User: The target is a bacterial protein annotated as "Putative restriction endonuclease domain-containing protein".

Target sequence: MSWQVKHYYTPEEYLALECQTDTKSEYFAGEIFAMVGASPAHNLIVANMIGELRQQLKGRPCRVYANDQRVKVSPTGLYTYPDIVVTCGDERFDENDRDTLLNPRVIIEVLSKTTESYDRGEKFEHYRSLDTLVEYLLVAQERPHLEHYRRHPDGQWLFSDASGLEAVIEFPAIDCRLVLAEVYDKVPLETEGPGHPPPVG

Starting minibinder: RRRVPLVLFETLEELIEFLEQLRENGFSSADINAILISYLAIDDNYDMIRAAFDYFFENYGDLDREEFERYYRRFRGR

Here is the predicted structure of the unmutated complex.
């Protein structure tokens, strides 16, 4: 392996570079990380969840953002684009970059095989440092399965999960519910049997 | 797999090796295309980056030359 890190980027340099292309990059500790490739399954899951949440949040002081909303985890210095972000009440944006959100209430990540250990481990460690974040949801792409972390008033996090299309996840912090059948609607799942081609018309 | 450190390389061979390693780990041609465009924003070695694009386009296909060339001309013309 002949490659090595040659540059330390400041957050200001990262933000200046970030606006120069349509691609999205994360930033942490002087390093820029390209964010590439979302599968059709990922995109459908995000769209389904946005639709369900948007409908339920109507008329309330909460907003749901898709994956183009940059979030700064101020205590650690991570800049990232979560797949779905929910805010409630007064939003706080960075003083030096008005497009960077500081106070997410709920974050949802759609897992891929290569990122799930990061999303469960190191990325969640970043997110736990945000005192505004009260719910974190991890969504599987390959089967109807969600993993839910909810912050307790005592500072601990409660874990629960849900599997199967009939299951329901509740978000007390935003008074919303997601039925997995709606989350996975029209999503091609790995549980579809081999050798069952679509019927011809 | 969606998270790739943008390390700067001095030689074409090093850049190609890095990108080939990503491809072997499941990154698609579209992913490689997006990474090369990201390199244009942070690295002024434009000829090396274009040569890497040409290598992947010729060997694997499914890259978007029109998209890459738009960014290439934009950054090289600064």
């Amino acid at each position: 392996m002949s490659w090595q890190v040659k540059h330390y980027y400041t957050p200001e340099e990262y933000l200046a570079l970030e606006c120069q292309t349509d691609t999205k990059s994360e930033y942490f500790a002087g390093e820029i990380f390209a964010m590439v490739g979302a599968s059709p399954a990922h995109n459908l899951i995000v769209a389904n969840m946005i639709g369900e949440l948007r409908q339920q949040l109507k008329g309330r002081p909460c907003r749901v953002y898709a994956n183009d909303q940059r979030v700064k985890v101020s205590p650690t210095g991570l800049y990232t684009y979560p797949d779905i972000v929910v805010t409630c009440g007064d939003e706080r944006f960075d003083e030096n970059d008005r497009d960077t959100l500081l106070n997410p209430r709920v974050i949802i990540e759609v897992l891929s095989k290569t990122t799930e250990s990061y999303d469960r481990g190191e990325k969640f460690e970043h997110y736990r440092s945000l005192d505004t974040l009260v719910e974190y949801l991890l969504v599987a792409q390959e089967r109807p399965h969600l993993e839910h972390y909810r912050r307790h008033p005592d500072g601990q996090w409660l874990f629960s999960d849900a599997s199967g299309l009939e299951a329901v996840i509740e978000f007390p912090a935003i008074d919303c519910r997601l039925v997995l059948a709606e989350v996975y609607d029209k999503v091609p799942l790995e549980t579809e049997g081999p050798g069952h081609p679509p019927p011809v018309g | 797999r969606r998270r790739v450190p943008l390390v700067l390389f001095e030689t074409l061979e090093e850049l190609i090796e890095f990108l080939e390693q990503l491809r072997e780990n499941g990154f698609s041609s579209a992913d490689i295309n997006a990474i090369l465009i990201s390199y244009l924003a942070i690295d002024d070695n434009y000829d090396m980056i274009r040569a890497a694009f040409d290598y992947f386009f010729e060997n694997y296909g499914d890259l978007d030359r029109e998209e890459f060339e738009r960014y290439y001309r934009r950054f090289r013309g600064r």

Model: Every structure and binding outcome discussed here is computed rather than measured.

User: Consider F75L in the binder. Does it raise, lower or preserve binding?

Model: It raises predicted binding, and this candidate becomes the parent, the design that further swaps build on. In the binder's fourth helix, F75 rests against target Q20 and T21, whereas leucine touches only Q20. Binder L8 also leaves target H7. Leucine may fit more comfortably, but the contacts don't explain the gain.

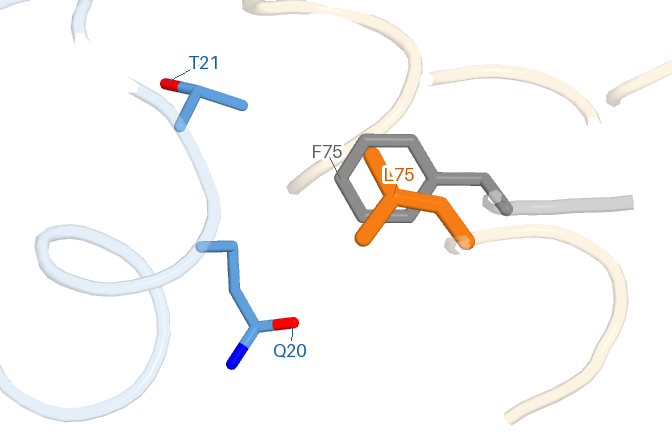
F75L beside target Q20 and T21, with the old side chain gray, the new one orange and target residues blue. Here and below, any dashes link polar atoms that lie close in one sampled model; the text follows the consensus of the predictions, so the two can differ.

User: What does A34T+D62G do to the interaction?

Model: It tightens the modelled interaction, and both swaps carry forward. In the second helix, A34 only grazes target T23 and V36, while the larger threonine settles against both, plausibly filling a gap. Loop position 62 makes no lasting target contact either way. Binder R2 gains a hydrogen bond to target T114, and binder L8 returns to target H7. Neither swap can take sole credit.

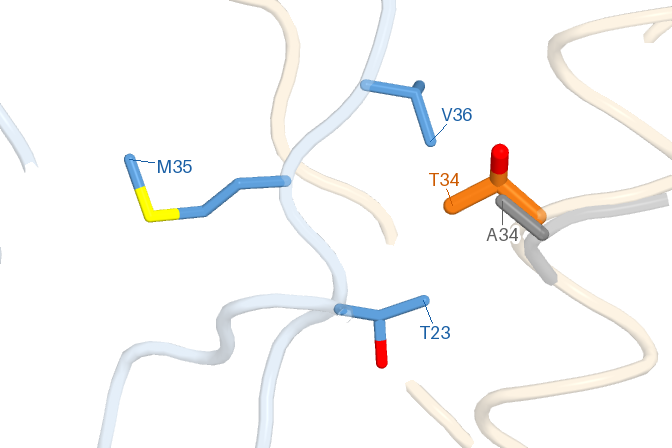
A34T with target T23, M35 and V36.

User: Does R2M+I37V hurt or help?

Model: It hurts predicted binding, so the parent stays. In the binder's strand, M2 keeps the backbone hydrogen bond with target V36 but loses arginine's hydrogen bond to target T114. In the second helix, V37 still touches target T21 and T23. Losing the charged, polar side chain may matter, though the shorter valine could contribute.

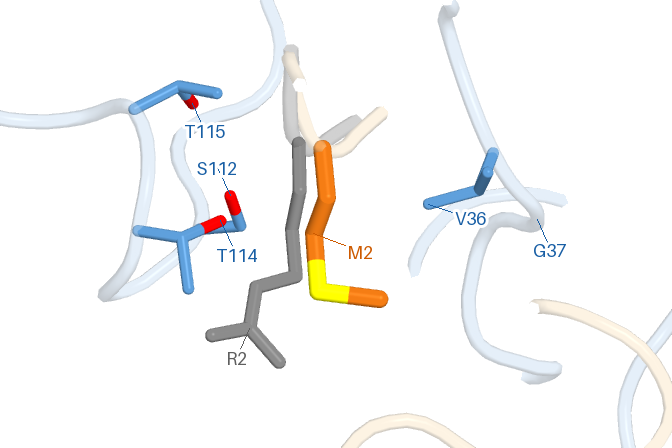
R2M with target V36, G37, S112, T114 and T115.

User: Does R1W+V4W sacrifice binding strength?

Model: Yes, a great deal of predicted strength, and the pair is dropped. At the binder's tip, R1 lies against target A38 and N67. Tryptophan spreads across target K24, M35, V36, A38 and H42 and adds hydrogen bonds, while binder R2 loses its bond to target T114. Strand position 4 keeps its backbone bond with target A34. The bulky rings may strain the fit despite the extra contacts.

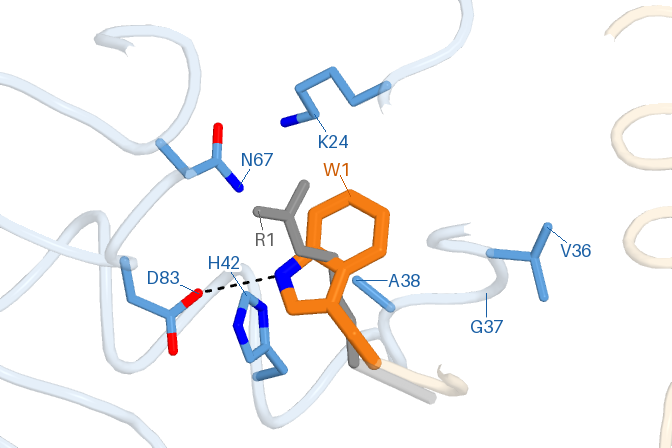
R1W with target K24, V36, G37, A38, H42, N67 and D83.

User: Consider F9K+E10D. Does binding rise, fall or hold?

Model: It holds in the prediction, and the parent is unchanged. In the loop after the binder's strand, F9 touches target Q4 and E10 brushes target V5. Neither replacement keeps a steady contact, suggesting that these contacts contribute little.

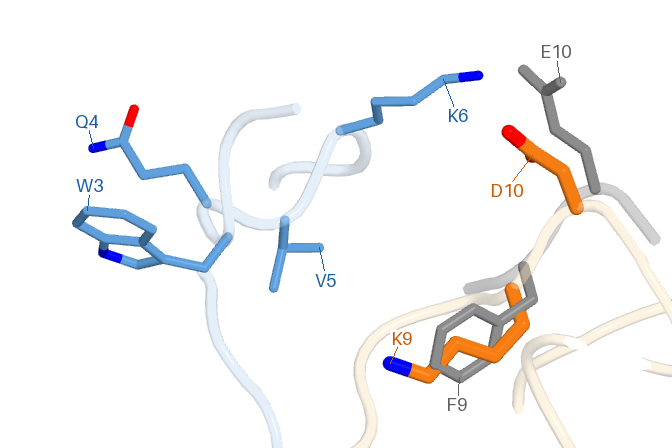
F9K and E10D near target W3, Q4, V5 and K6.

User: What does R3A do to the interaction?

Model: Nothing notable; the computed interaction holds, and the swap is not kept. Strand residue R3 forms a salt bridge with target E26, hydrogen-bonds to target Y118, and lies against both that ring and target F33. Alanine retains only the F33 contact. The polar contacts look dispensable here, perhaps because water competes for them.

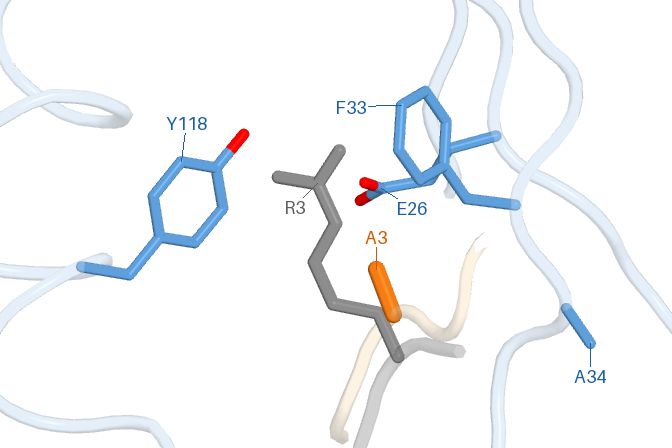
R3A with target E26, F33, A34 and Y118.

User: Does I35V+E67R help or hurt?

Model: It helps predicted binding, making this candidate the new parent. In the fourth helix, E67 has no stable target contact, but arginine forms a salt bridge with target D22. In the second helix, shortening I35 to valine reduces its contact with target V36 to a graze. Placing a positive charge by the aspartate is the likelier benefit, although the swaps are not separated.

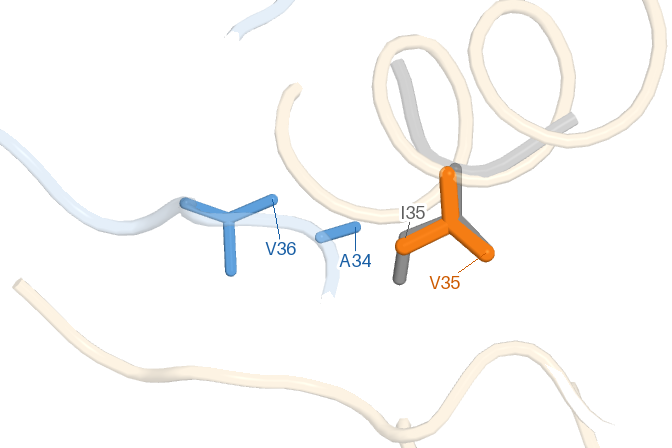
I35V beside target A34 and V36.

User: Does R1V+R2K give up binding strength?

Model: No, predicted strength is preserved, and the parent stands. V1 keeps contact with target M35, leaves A38 and makes a backbone hydrogen bond to target S112. K2 keeps the backbone bond with target V36, leaning on that residue instead of target T114 and T115. Lysine's retained charge may make it an adequate substitute.

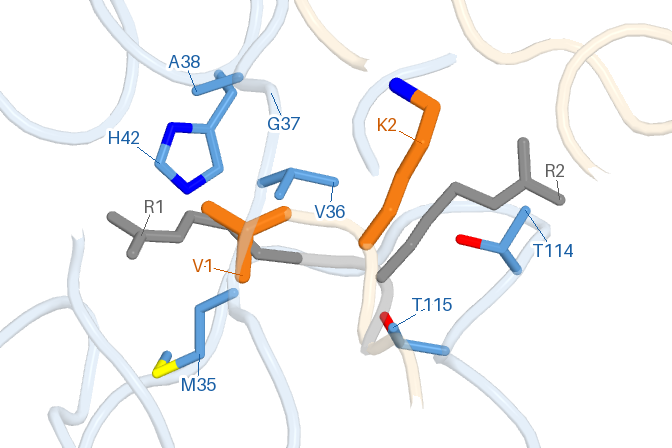
R1V and R2K with target M35, V36, G37, A38, H42, T114 and T115.

User: Consider R2F+P5V. Does it raise, lower or preserve binding?

Model: It lowers predicted binding sharply and is discarded. F2 keeps the backbone bond with target V36 and touches target T114, but leaves T115. Further along the strand, V5 retains proline's contact with target F33 and adds E31, while binder R1 gains backbone hydrogen bonds. The contacts don't explain so large a drop; losing arginine's charge or proline's rigidity might.

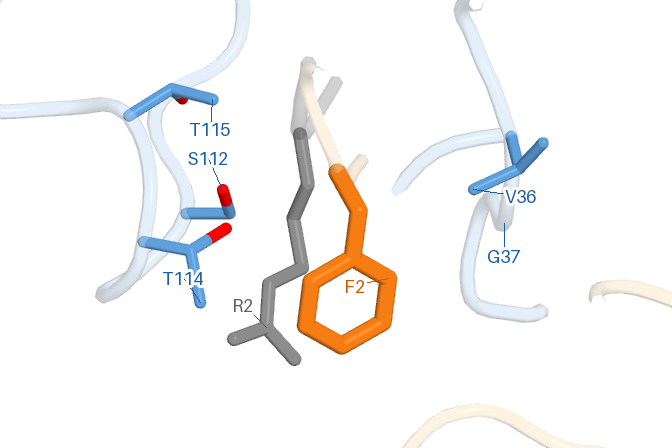
R2F with target V36, G37, S112, T114 and T115.

User: What does I42R+Y71Q do to the interaction?

Model: It loosens the modelled interaction, so neither swap stays. In the second helix, I42 gives up its nonpolar contact with target L17, and arginine instead forms a salt bridge with target E18 and hydrogen bonds to Y9 and S25. In the fourth helix, Q71 still touches target D22 but loses tyrosine's hydrogen bonds to it and its contact with target T21. The new polar contacts apparently fail to repay these losses.

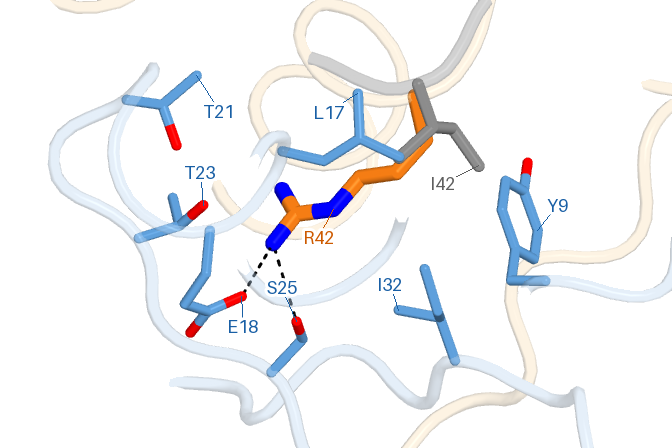
I42R with target Y9, L17, E18, T21, T23, S25 and I32.

User: Does R1A+I37M hurt or help?

Model: It hurts predicted binding badly, and the parent remains. Where R1 rests on target M35 and A38, alanine only skims the surface. M37 keeps target T23 but loses T21. Binder T34 also leaves target T23, and binder R67 loses its salt bridge to target D22, which binder R74 takes over. Unbranched methionine may unsettle this patch, though the alanine could share the blame.

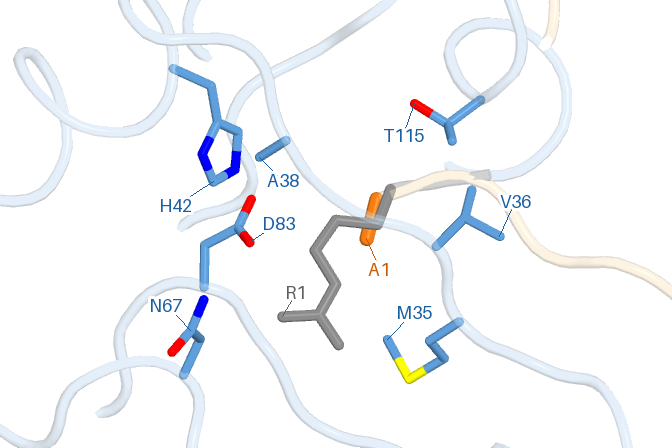
R1A with target M35, V36, A38, H42, N67, D83 and T115.

User: Does R1M sacrifice binding strength?

Model: No, computed strength is about the same, and the parent keeps its arginine. Methionine stays against target M35 and trades A38 for V36. Position 1 therefore seems not to need a positive charge.

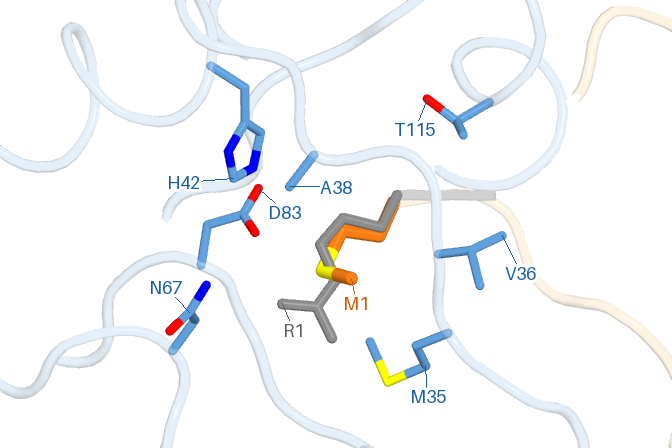
R1M with target M35, V36, A38, H42, N67, D83 and T115.

User: Consider R2F alone. Does binding rise, fall or hold?

Model: It falls in the prediction, and the swap is rejected. Phenylalanine again keeps the backbone bond with target V36 and leaves target T115, while binder R1 loses target A38. Since the lysine candidate also leaves T115 without penalty, a flexible, positive side chain may matter more than that contact. The drop is smaller than with R2F+P5V, suggesting that P5V adds harm there.

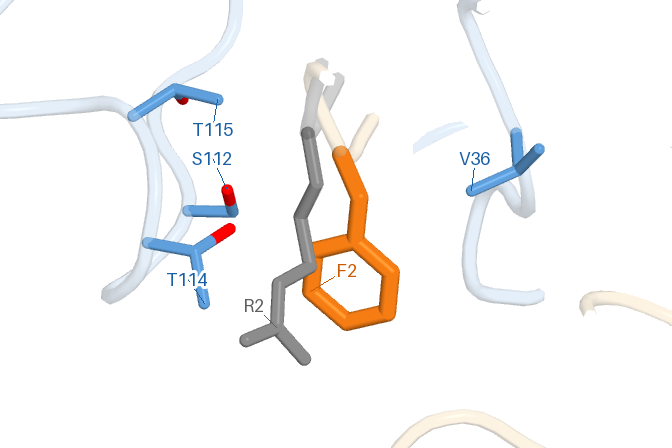
R2F with target V36, S112, T114 and T115.

User: What does R3A+E14I do to the interaction?

Model: It greatly loosens the predicted interaction, and the pair is dropped. A3 loses the bonds to target E26 and Y118 and only brushes F33. In the first helix, I14 touches target W3 just as glutamate does. R3A alone is tolerated in an earlier parent, so suspicion falls on E14I or the combination, though the contacts at position 14 don't show why.

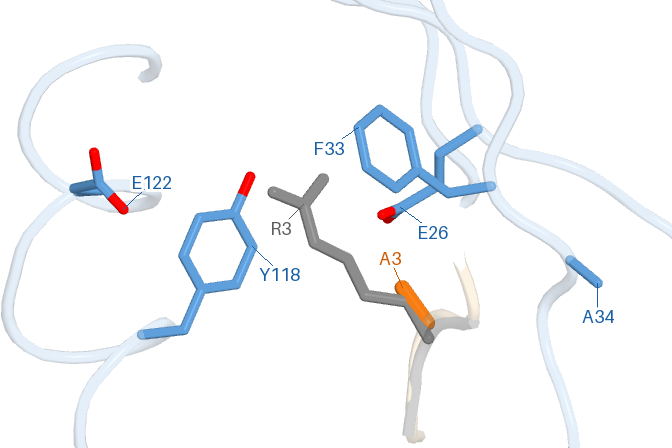
R3A with target E26, F33, A34, Y118 and E122.

User: Does D31V help or hurt?

Model: It hurts predicted binding severely, so D31 stays. This second-helix aspartate lies against target V36 and hydrogen-bonds to the backbone of target G37. Valine keeps the V36 contact but cannot accept that bond, probably leaving a backbone group without a partner. Binder R78 also loses its hydrogen bond to target Q20.

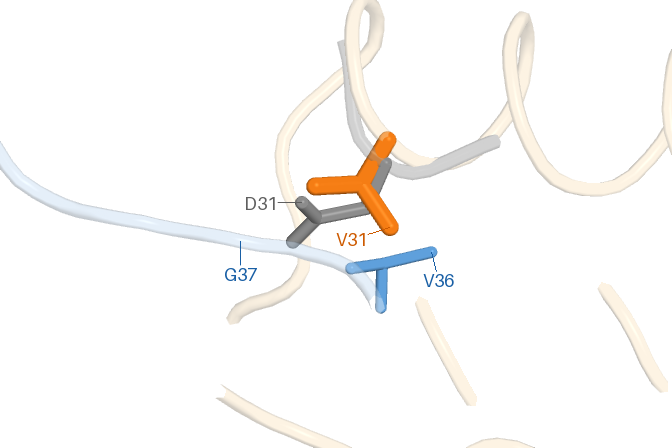
D31V with target V36 and G37.

User: Does R3K give up binding strength?

Model: No, predicted strength is preserved, and the parent is retained. Lysine, also long and positive, reproduces the salt bridge with target E26, the hydrogen bond to Y118 and the contacts with both aromatic rings. Binder R78 loses its bond to target Q20 here too, suggesting that this loss is not what makes D31V costly.

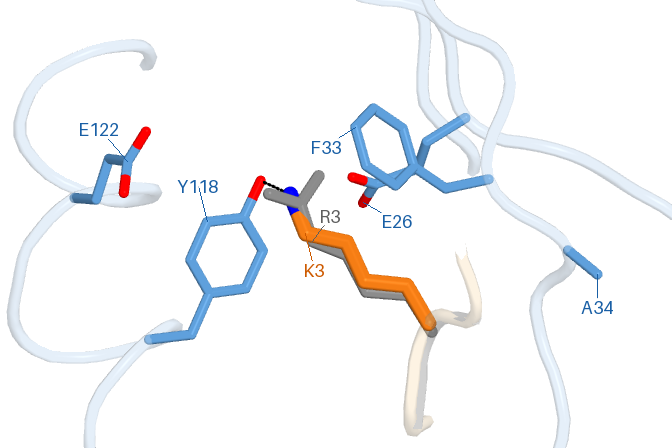
R3K with target E26, F33, A34, Y118 and E122.

User: Which design is best overall?

Model: The one carrying A34T+I35V+D62G+E67R+F75L. It is predicted to bind far better than the start, with a confidently modelled interface.

Final sequence: RRRVPLVLFETLEELIEFLEQLRENGFSSADINTVLISYLAIDDNYDMIRAAFDYFFENYGGLDRERFERYYRRLRGR

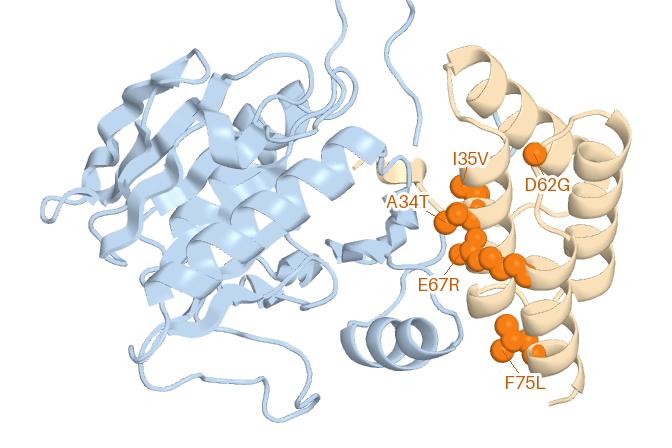
The whole final complex, with the target pale blue, the binder pale orange and side chains that differ from the start as orange spheres.

User: What does this target want from a binder?

Model: The predictions favor backbone pairing of binder positions 2, 4 and 6 with target V36, A34 and I32, supported by D31's hydrogen bond to target G37. Position 2 appears to prefer arginine or lysine, and P5 is worth keeping against target F33. Positions 1, 3, 9 and 10 tolerate some change.

Along the target's stretch from L17 to T23, they favor branched side chains in T34, I37 and I42, leucine over phenylalanine at 75, and Y71 and a positive R67 facing target D22. Apart from L75, these preferences come from paired swaps and are less certain.

The clearest things to avoid are valine at 31 and phenylalanine at 2. Paired swaps also caution against tryptophans at 1 and 4, isoleucine at 14, alanine at 1 with methionine at 37, and trading the contacts of I42 and Y71 for more polar side chains.